# An antibody Fv against the predicted N-acetyltransferase YhbS

This site on YhbS, a predicted N-acetyltransferase from Halolactibacillus, mixes hydrophobic helical surface with charged side chains and a stretch of loop. A binder has to cover the nonpolar patches while leaving the polar groups between them with a partner or access to water.

Target sequence: MLTDCFRVTTHTLTPDIYIELRNKVAFKPYAYEDVVIALRHTLFSIVIFDGDKPVAIGRVVGDGRIVFFIKDVVIDPDYQRQSLGKMIMNEIDGYIDMVGCDGAYIALMATPGTEGFYEHLGFIQRPNDGLGAGMVKFLHK

Starting Fv: VH: QVQLVQSGAEVKKPGSSVKVSCKASGYNSLRFFMNWVRQAPGQGLEWMGEIYPEFGITYYNEKFKAKATITADKSTSTAYMELSSLRSEDTAVYYCARGSEHSPYLMGYWGQGTTVTVSS VL: DIQMTQSPSSLSASVGDRVTITCRASQDVLIKLNWYQQKPGKAPKLLIYYANNLESGVPSRFSGSGSGTDFTFTISSLQPEDIATYFCQQSSHNGWTFGGGTKVEIK

The two are predicted to dock like this:
């Protein structure tokens, strides 16, 4: 019933929706102008709607062939545990399968507690015996 | 309801300039990219560039970067395209076009077009 | 610039026929290939975006497919109101480009 009410759309992530959903999970805010530029250069985006209400988002950045980075997978807290994360990742997998080359590098930074979800989808958790840690740096101005 | 209303037809001499306007109305008129597309008589379509009116962020087709200057006045929700050093090959219909909620980065809404005729 | 080659340049078909138009890009445009309809004296109308997505309010007889360099646009059952010129357009690179158009007529 509830799953039948969700509308999955692609390439529809606007700055307003981006900011709205990230604010609901208290992610670091970015200036509206920076969001406009970032989304203009995004390879693929998903918005899931309940009626007219955006309730989940995700996006892919990269070169469109070899390297893909999954960002901003955000579910409205009131819509948790309704498989929306899986719906987003299914769309992302479909996109990357269509455009990516054999052996394409697909990466993300999981939030704490979500590692198992991504491992079930085939992602490799790092560090491990063969692979070093992921590294993140934040630009400060 | 989104509507894009363009300025009227122009007849210009070679070497002059023209400024075409596109007034947007409806919900979130400043929060989508506004594009400019031209169509010469009996010819196909050419994308010229776009602007995000709220912040003046522009992207140009390199072919037209020296010919066209795209601007916006957010207080009037009006985008402009100025064509300089007009030549006969600049004779065309010029359209503005904006994204929609369903295709926000493309051209879902179109103006009626502005005919610019350049003749000696 | 990425050149977009449409084929055929014109066609005639009967009401109810399946119509197929092809578009070939000179370089990989991934999935960012769009289709427009233009009737004489009118502005273009977006029908399909990013290869296979129907724009809001577009009849389901219109469809698109493809990725990379080769794309197809289909009208499953041609209607009298579908008489128009159809254009493909790539939106993968900064210099967006259109195909030369395909004029569709009823015979």
């Amino acid at each position: 019933m509830l799953t039948d009410c969700f509308r999955v759309t692609t390439h529809t992530l606007t700055p307003d929706i981006y900011i709205e959903l990230r604010n609901k999970v208290a992610f670091k805010p970015y200036a509206y102008e920076d969001v406009v530029i970032a989304l203009r250069h995004t390879l693929f985006s998903i918005v899931i709607f309940d009626g007219d209400k955006p309730v989940a988002i995700g996006r892919v950045v990269g070169d469109g062939r070899i390297v893909f980075f999954i960002k901003d997978v955000v579910i409205d807290p009131d819509y948790q545990r309704q498989s929306l994360g899986k719906m987003i990742m299914n769309e992302i997998d479909g996109y990357i399968d269509m455009v990516g080359c054999d052996g394409a590098y697909i990466a993300l930074m999981a939030t704490p507690g979500t590692e198992g979800f991504y491992e079930h989808l085939g992602f490799i958790q790092r560090p491990n015996d063969g692979l070093g840690a992921g590294m993140v740096k934040f630009l400060h101005k | 309801q989104v509507q894009l209303v363009q300025s009227g037809a122009e007849v210009k001499k070679p070497g002059s300039s023209v400024k075409v306007s596109c007034k947007a109305s409806g919900y979130n008129s400043l929060r989508f990219f506004m594009n400019w597309v031209r169509q010469a008589p009996g010819q196909g379509l050419e994308w010229m560039g776009e602007i995000y009116p709220e912040f003046g962020i522009t992207y140009y087709n390199e072919k037209f970067k020296a010919k066209a200057t795209i601007t916006a006045d957010k207080s009037t929700s009006t985008a402009y395209m100025e064509l300089s050093s007009l030549r006969s090959e600049d004779t065309a219909v010029y359209y503005c076009a904006r994204g929609s909620e369903h295709s926000p980065y493309l051209m879902g809404y179109w103006g009626q077009g502005t005919t610019v005729t350049v003749s000696s | 610039d990425i050149q977009m080659t449409q084929s055929p340049s014109s066609l005639s078909a009967s009401v109810g026929d399946r119509v197929t138009i092809t578009c070939r890009a000179s370089q990989d445009v991934l999935i960012k290939l769009n289709w427009y309809q233009q009737k004489p004296g009118k502005a273009p109308k977006l029908l399909i975006y990013y290869a296979n997505n129907l724009e809001s309010g577009v009849p389901s007889r219109f469809s698109g497919s493809g990725s990379g360099t080769d794309f197809t646009f289909t009208i499953s059952s041609l209607q009298p109101e579908d008489i128009a010129t159809y254009f493909c357009q790539q939106s993968s690179h900064n210099g967006w480009t259109f195909g030369g158009g395909t004029k569709v007529e009823i015979k």

Binder residues carry a VH or VL prefix, and numbering is sequential along each chain rather than by an antibody scheme. Every structure and outcome here reflects a prediction of the interface, not a laboratory measurement.

## The VH loops and the target's helical face

The first variant examines VH F33I in CDR-H1, and predicted binding is greatly diminished. The starting phenylalanine rests against target V36 and R40, whereas the isoleucine variant cannot be placed reliably. A flat ring may cover the valine and the arginine's aliphatic stem in a way that a shorter, branched side chain cannot.

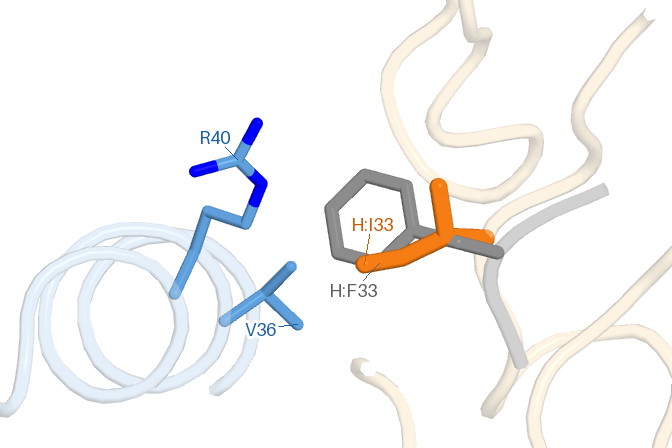
VH F33I is overlaid on the earlier pose, with the old side chain gray, the new one orange and target V36 and R40 blue. Dashes in these pictures mark polar contacts in a single prediction; a bond that most other predictions lack is treated as absent in the text.

The binder carrying VH Y52W, VH I57F and VH Y59N falls far below the running best in predicted binding. The original CDR-H2 residues together cover target Y32, E33, V36, I37 and R40, with hydrogen bonds to Y32 and H41. No dependable pose remains. Enlarging two side chains and shortening another may spoil the fit, but no single swap can be blamed.

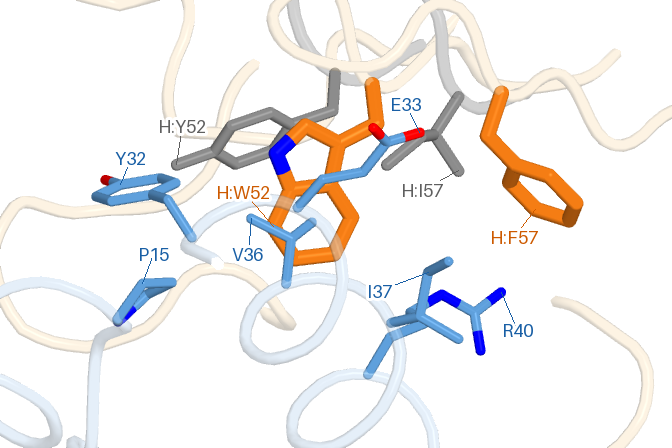
VH Y52W and VH I57F are overlaid on the earlier pose near target Y32, E33, V36 and I37.

If VH R31Y, VH Y59A and VH P104H are engineered in, the target is expected to find a much looser partner. Beforehand, VH R31 forms a salt bridge with target D16, VH Y59 meets R40 and H41, and VH P104 lies against T12 and T14. The new contacts are uncertain, and losing the charge, the ring or proline's rigidity could each contribute.

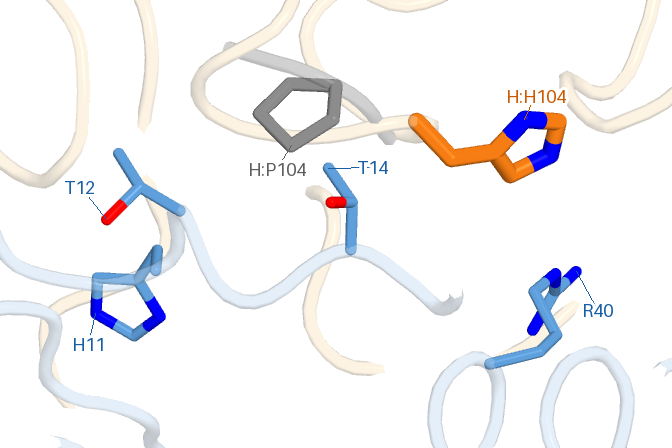
VH P104H is overlaid on the earlier pose beside target H11, T12 and T14.

VH F33H, placed in the running best, shifts predicted binding sharply for the worse. Histidine keeps a flat ring where phenylalanine meets target V36 and R40, yet gives no settled pose. Together with the isoleucine result, this suggests that neither flatness nor hydrophobicity is enough alone.

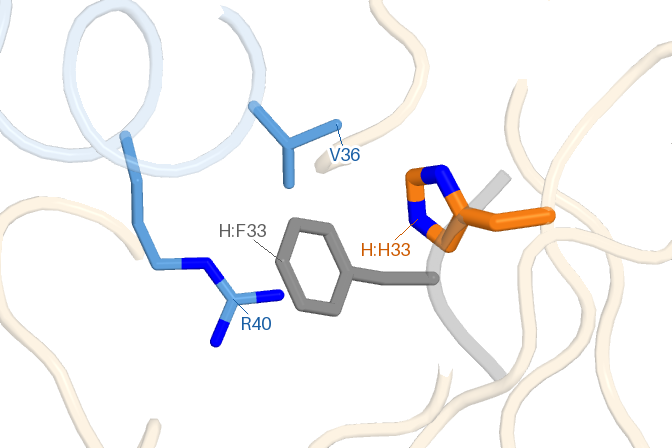
VH F33H is shown with target V36 and R40.

## The VH loops and the target's polar groups

Here VH Y59Q and VH Y105R are examined, and modelled binding drops steeply. VH Y59 originally leans on target R40 and hydrogen-bonds to H41, while VH Y105 bonds to the backbone of target L13. The variant's placement is unresolved. Removing both rings and adding positive charge near target R40 are plausible costs.

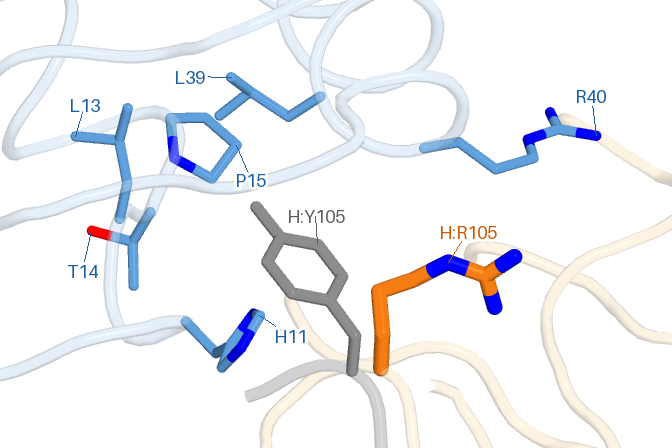
VH Y105R is shown with target L13, P15, L39 and R40.

With VH F55D and VH E101Q, the binder underperforms the running best by a wide predicted margin. VH F55 sits against target Y32 and E33, whereas VH E101 only grazes T12. No trustworthy pose emerges, but aspartate would remove aromatic surface and bring a like charge toward target E33. The swaps are not separated here.

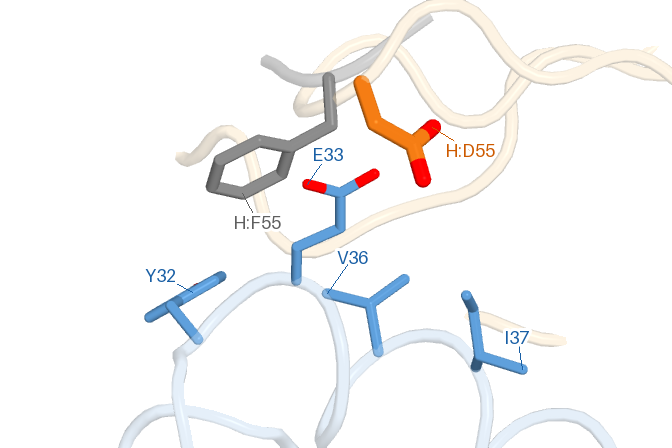
VH F55D is overlaid on the earlier pose near target Y32 and E33.

If VH R31S is introduced alone, the target is predicted to find a far looser partner. Serine has neither the reach nor the charge to keep arginine's salt bridge with target D16, and the complex becomes uncertain. That pairing may help position the starting binder.

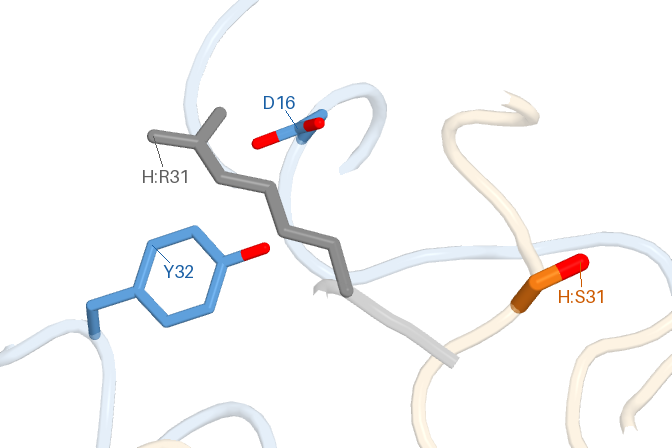
VH R31S is overlaid on the earlier pose beside target D16 and Y32.

VH F55M and VH P104R together shift computed binding strongly downward. They replace the ring against target Y32 and E33 and the proline against target T12 and T14, leaving no contacts that can be assigned reliably. Both replacements are flexible, so the loss of preorganized surfaces may matter.

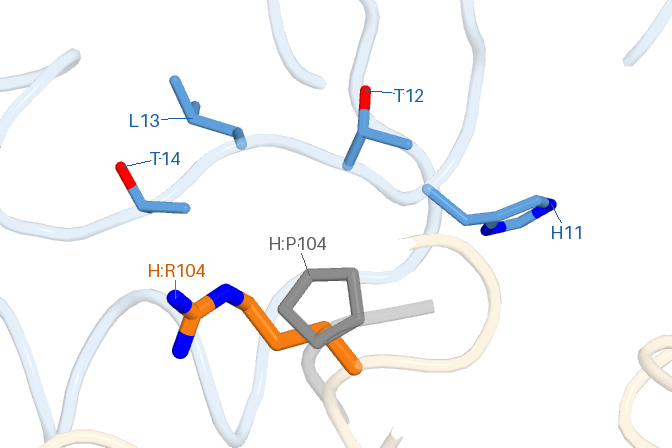
VH P104R is shown with target H11, T12, L13 and T14.

## Packing surfaces of VH and VL

This variant examines VH R31K, VH E54Q and VL L30I, which greatly diminish predicted binding. In the running best, VH R31 pairs with target D16, VL L30 nestles against target G64 and V99, and VH E54 has no consistent partner. The swaps look conservative, but alter charge geometry, net charge and branching. Without a credible new pose, the cause stays open.

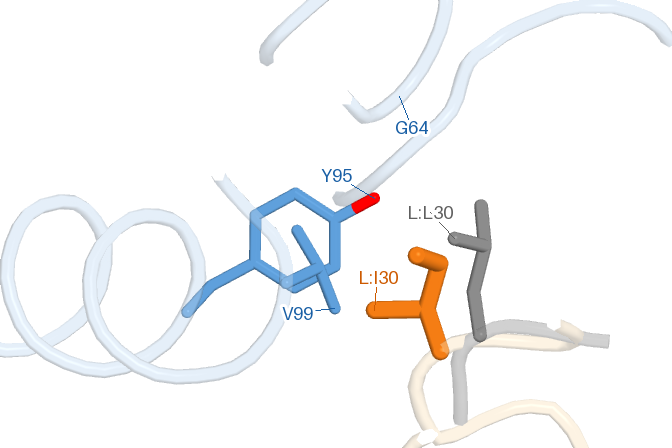
VL L30I is overlaid on the earlier pose near target G64, Y95 and V99.

The binder carrying VH F33Y and VL Y50R trails the running best badly in modelled binding. One swap adds a hydroxyl to the ring against target V36 and R40, and the other removes the ring against target H11. The resulting interface is poorly defined, and either change could be responsible.

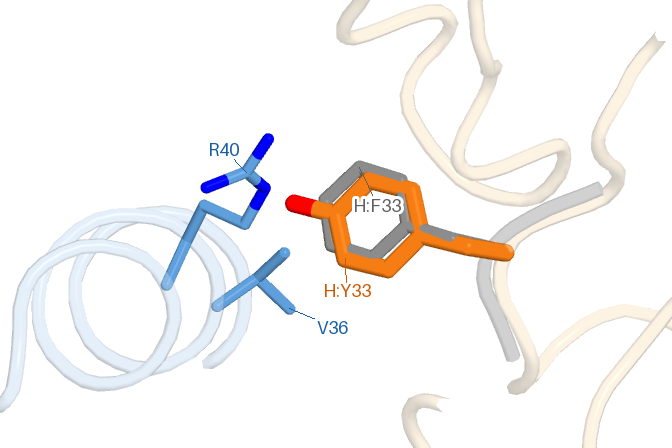
VH F33Y is shown with target V36 and R40.

If VH F55T is built in, the expected result is a much looser partner. Threonine is probably too small to replace phenylalanine against target Y32 and E33, and no clear pose forms. This single swap points to a need for the ring, consistent with the aspartate and methionine variants, although those carry other swaps.

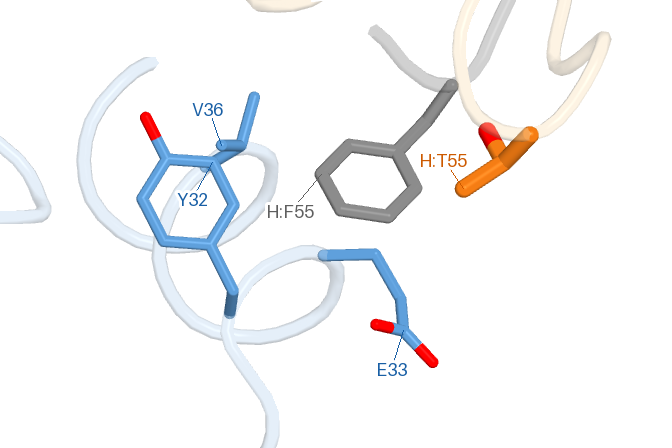
VH F55T is shown with target Y32, E33 and V36.

VL I31T, VL S92N and VL N94D, placed in the running best, shift predicted binding favorably. VL I31 contacts target Y95 and M98; threonine keeps only M98, while neighbouring VL K32 gains contact with target L43. VL position 92 has no steady partner before or after. VL D94 now brushes target R40, so charge complementarity may help, though no swap is isolated. All three are carried forward.

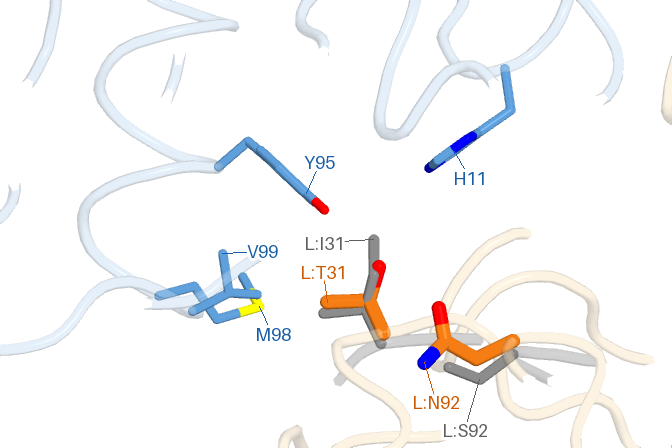
VL I31T and VL S92N are shown with target H11, Y95, M98 and V99.

Here VH R31Q and VL Y50R are examined, and computed binding is greatly reduced. VH R31 at this stage touches target Y32 as well as pairing with D16, and VL Y50 lies against target H11. The variant cannot be positioned with confidence. Both positions appear in earlier losses, but their shares here cannot be separated.

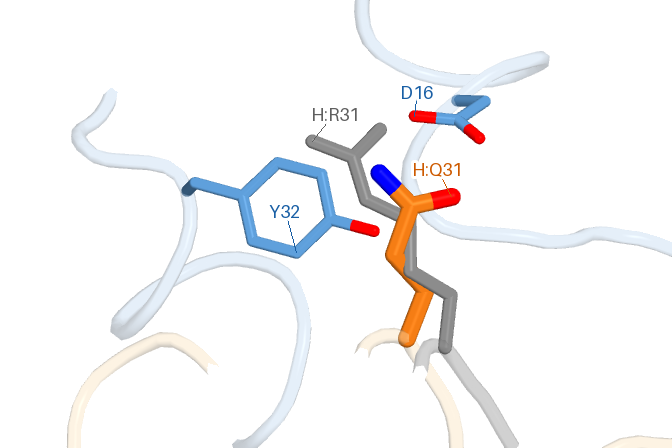
VH R31Q is shown with target D16 and Y32.

## CDR-H3 and the neighbouring loops

Carrying VH N28R, VH Y52R and VH Y105K, the binder falls far short of the running best in predicted binding. VH N28 has no regular contact. VH Y52 hydrogen-bonds to target Y32 and covers Y32 and V36, while VH Y105 bonds to the target's L13 backbone and touches L39. The new pose is uncertain, perhaps because flexible cations substitute poorly for rings so near target R40.

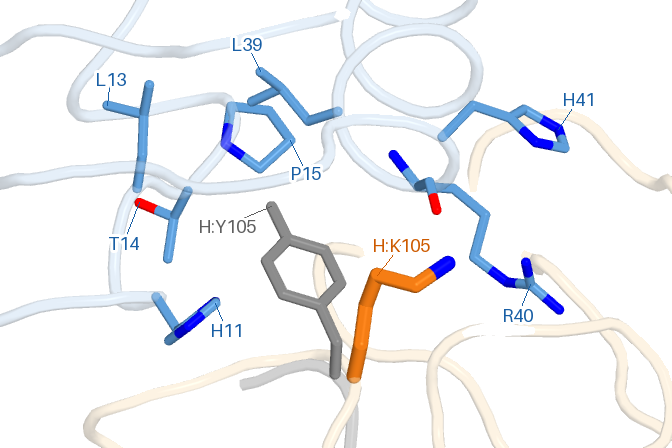
VH Y105K is overlaid on the earlier pose near target L13, L39 and R40.

If VH S103N is engineered in, the target is predicted to find a tighter partner. Serine has no lasting contact, whereas the longer asparagine hydrogen-bonds to the backbone of target H11, plausibly anchoring CDR-H3. VH Y105 also gains a bond to the target's V36 backbone and contact with R40. In exchange, VH Y52 loses its bond and packing with target Y32, and VH P104 leaves target T12. The swap is kept.

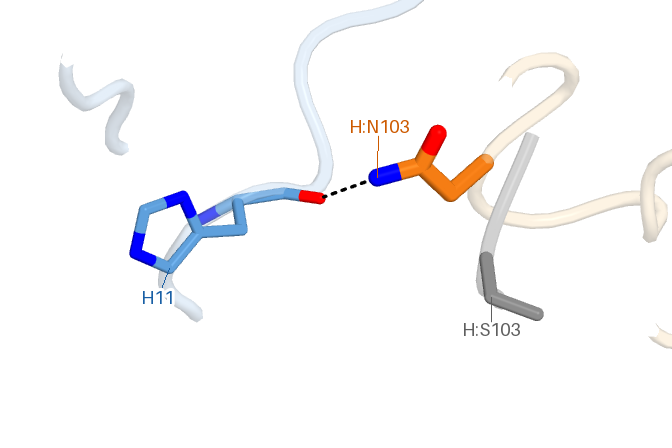
VH S103N is shown beside target H11, with the old binder overlaid on the new pose.

VH Y52F and VH P104I, added to the running best, shift modelled binding favorably. The tyrosine touches only target V36 by now, so its hydroxyl may be dispensable; phenylalanine meets both Y32 and V36. Isoleucine trades proline's contact with target T14 for P15, a reasonable nonpolar match. VH Y105 gains a bond to the target's R40 backbone, while VH F33 loses contact with R40. Both swaps go forward, with their separate effects unknown.

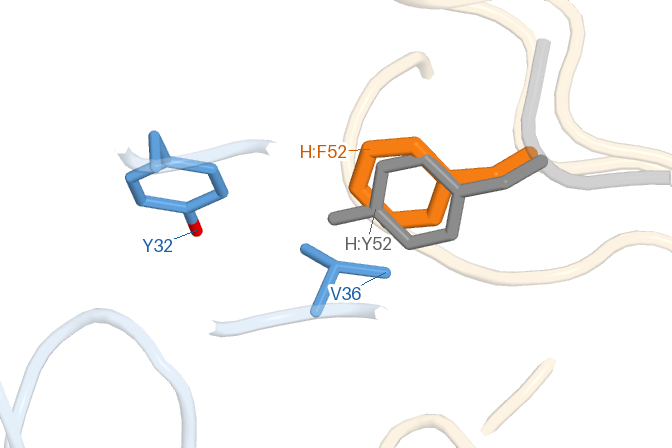
VH Y52F is shown with target Y32 and V36.

Here VL W96Y in CDR-L3 is examined, and predicted binding is essentially unaffected. Tryptophan only skims target R40, whereas tyrosine hydrogen-bonds to it. The contacts do not explain why the added bond brings no clear gain, and the running best keeps tryptophan.

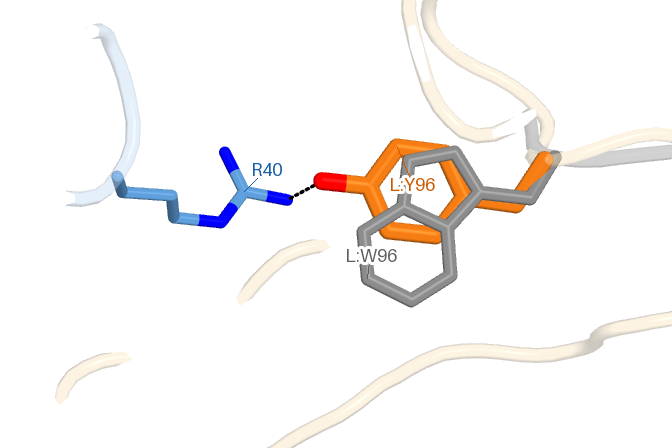
VL W96Y is shown with target R40.

## The whole interface

The overall best design carries VH Y52F, VH S103N, VH P104I, VL I31T, VL S92N and VL N94D. Its predicted binding is far better than that of the start, and its interface is modelled with confidence.

Final Fv: VH: QVQLVQSGAEVKKPGSSVKVSCKASGYNSLRFFMNWVRQAPGQGLEWMGEIFPEFGITYYNEKFKAKATITADKSTSTAYMELSSLRSEDTAVYYCARGSEHNIYLMGYWGQGTTVTVSS VL: DIQMTQSPSSLSASVGDRVTITCRASQDVLTKLNWYQQKPGKAPKLLIYYANNLESGVPSRFSGSGSGTDFTFTISSLQPEDIATYFCQQSNHDGWTFGGGTKVEIK

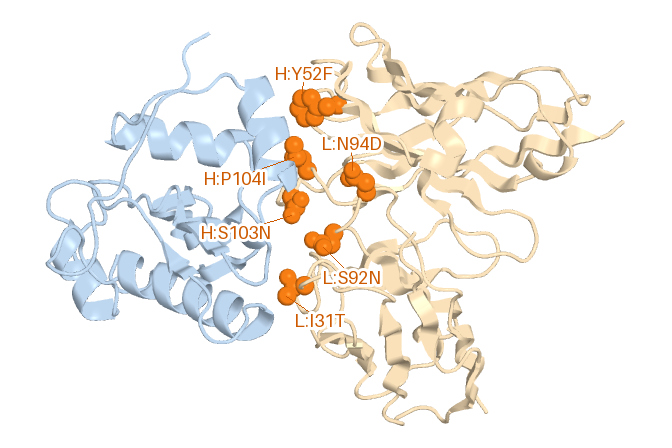
The final complex shows the target in pale blue and the binder in pale orange, with changed side chains as orange spheres.

The predictions favor aromatic and nonpolar cover along the target helix from Y32 to R40. Phenylalanines at VH 33, 52 and 55 cover target Y32, E33 and V36, and VH I57 meets I37. Target R40 receives a salt bridge from VH E50 and packing from VH Y59 and VH Y105. Arginine is favored at VH 31, although it ends up against target Y32, without its earlier salt bridge.

In CDR-H3, the predictions favor hydrogen bonds to the target backbone, from an asparagine at VH 103 to H11 and a tyrosine at VH 105 to V36 and R40, with nonpolar VH I104 against P15. The light chain extends the footprint, with VL L30 on target G64 and V99, VL T31 on Y95, VL K32 on T42 and L43, and VL Y50 on H11.

The clearest swaps to avoid are smaller or more polar replacements at VH 33 and VH 55, and serine at VH 31. Trading interface tyrosines for cations also looks unfavorable, though that evidence comes only from combined swaps.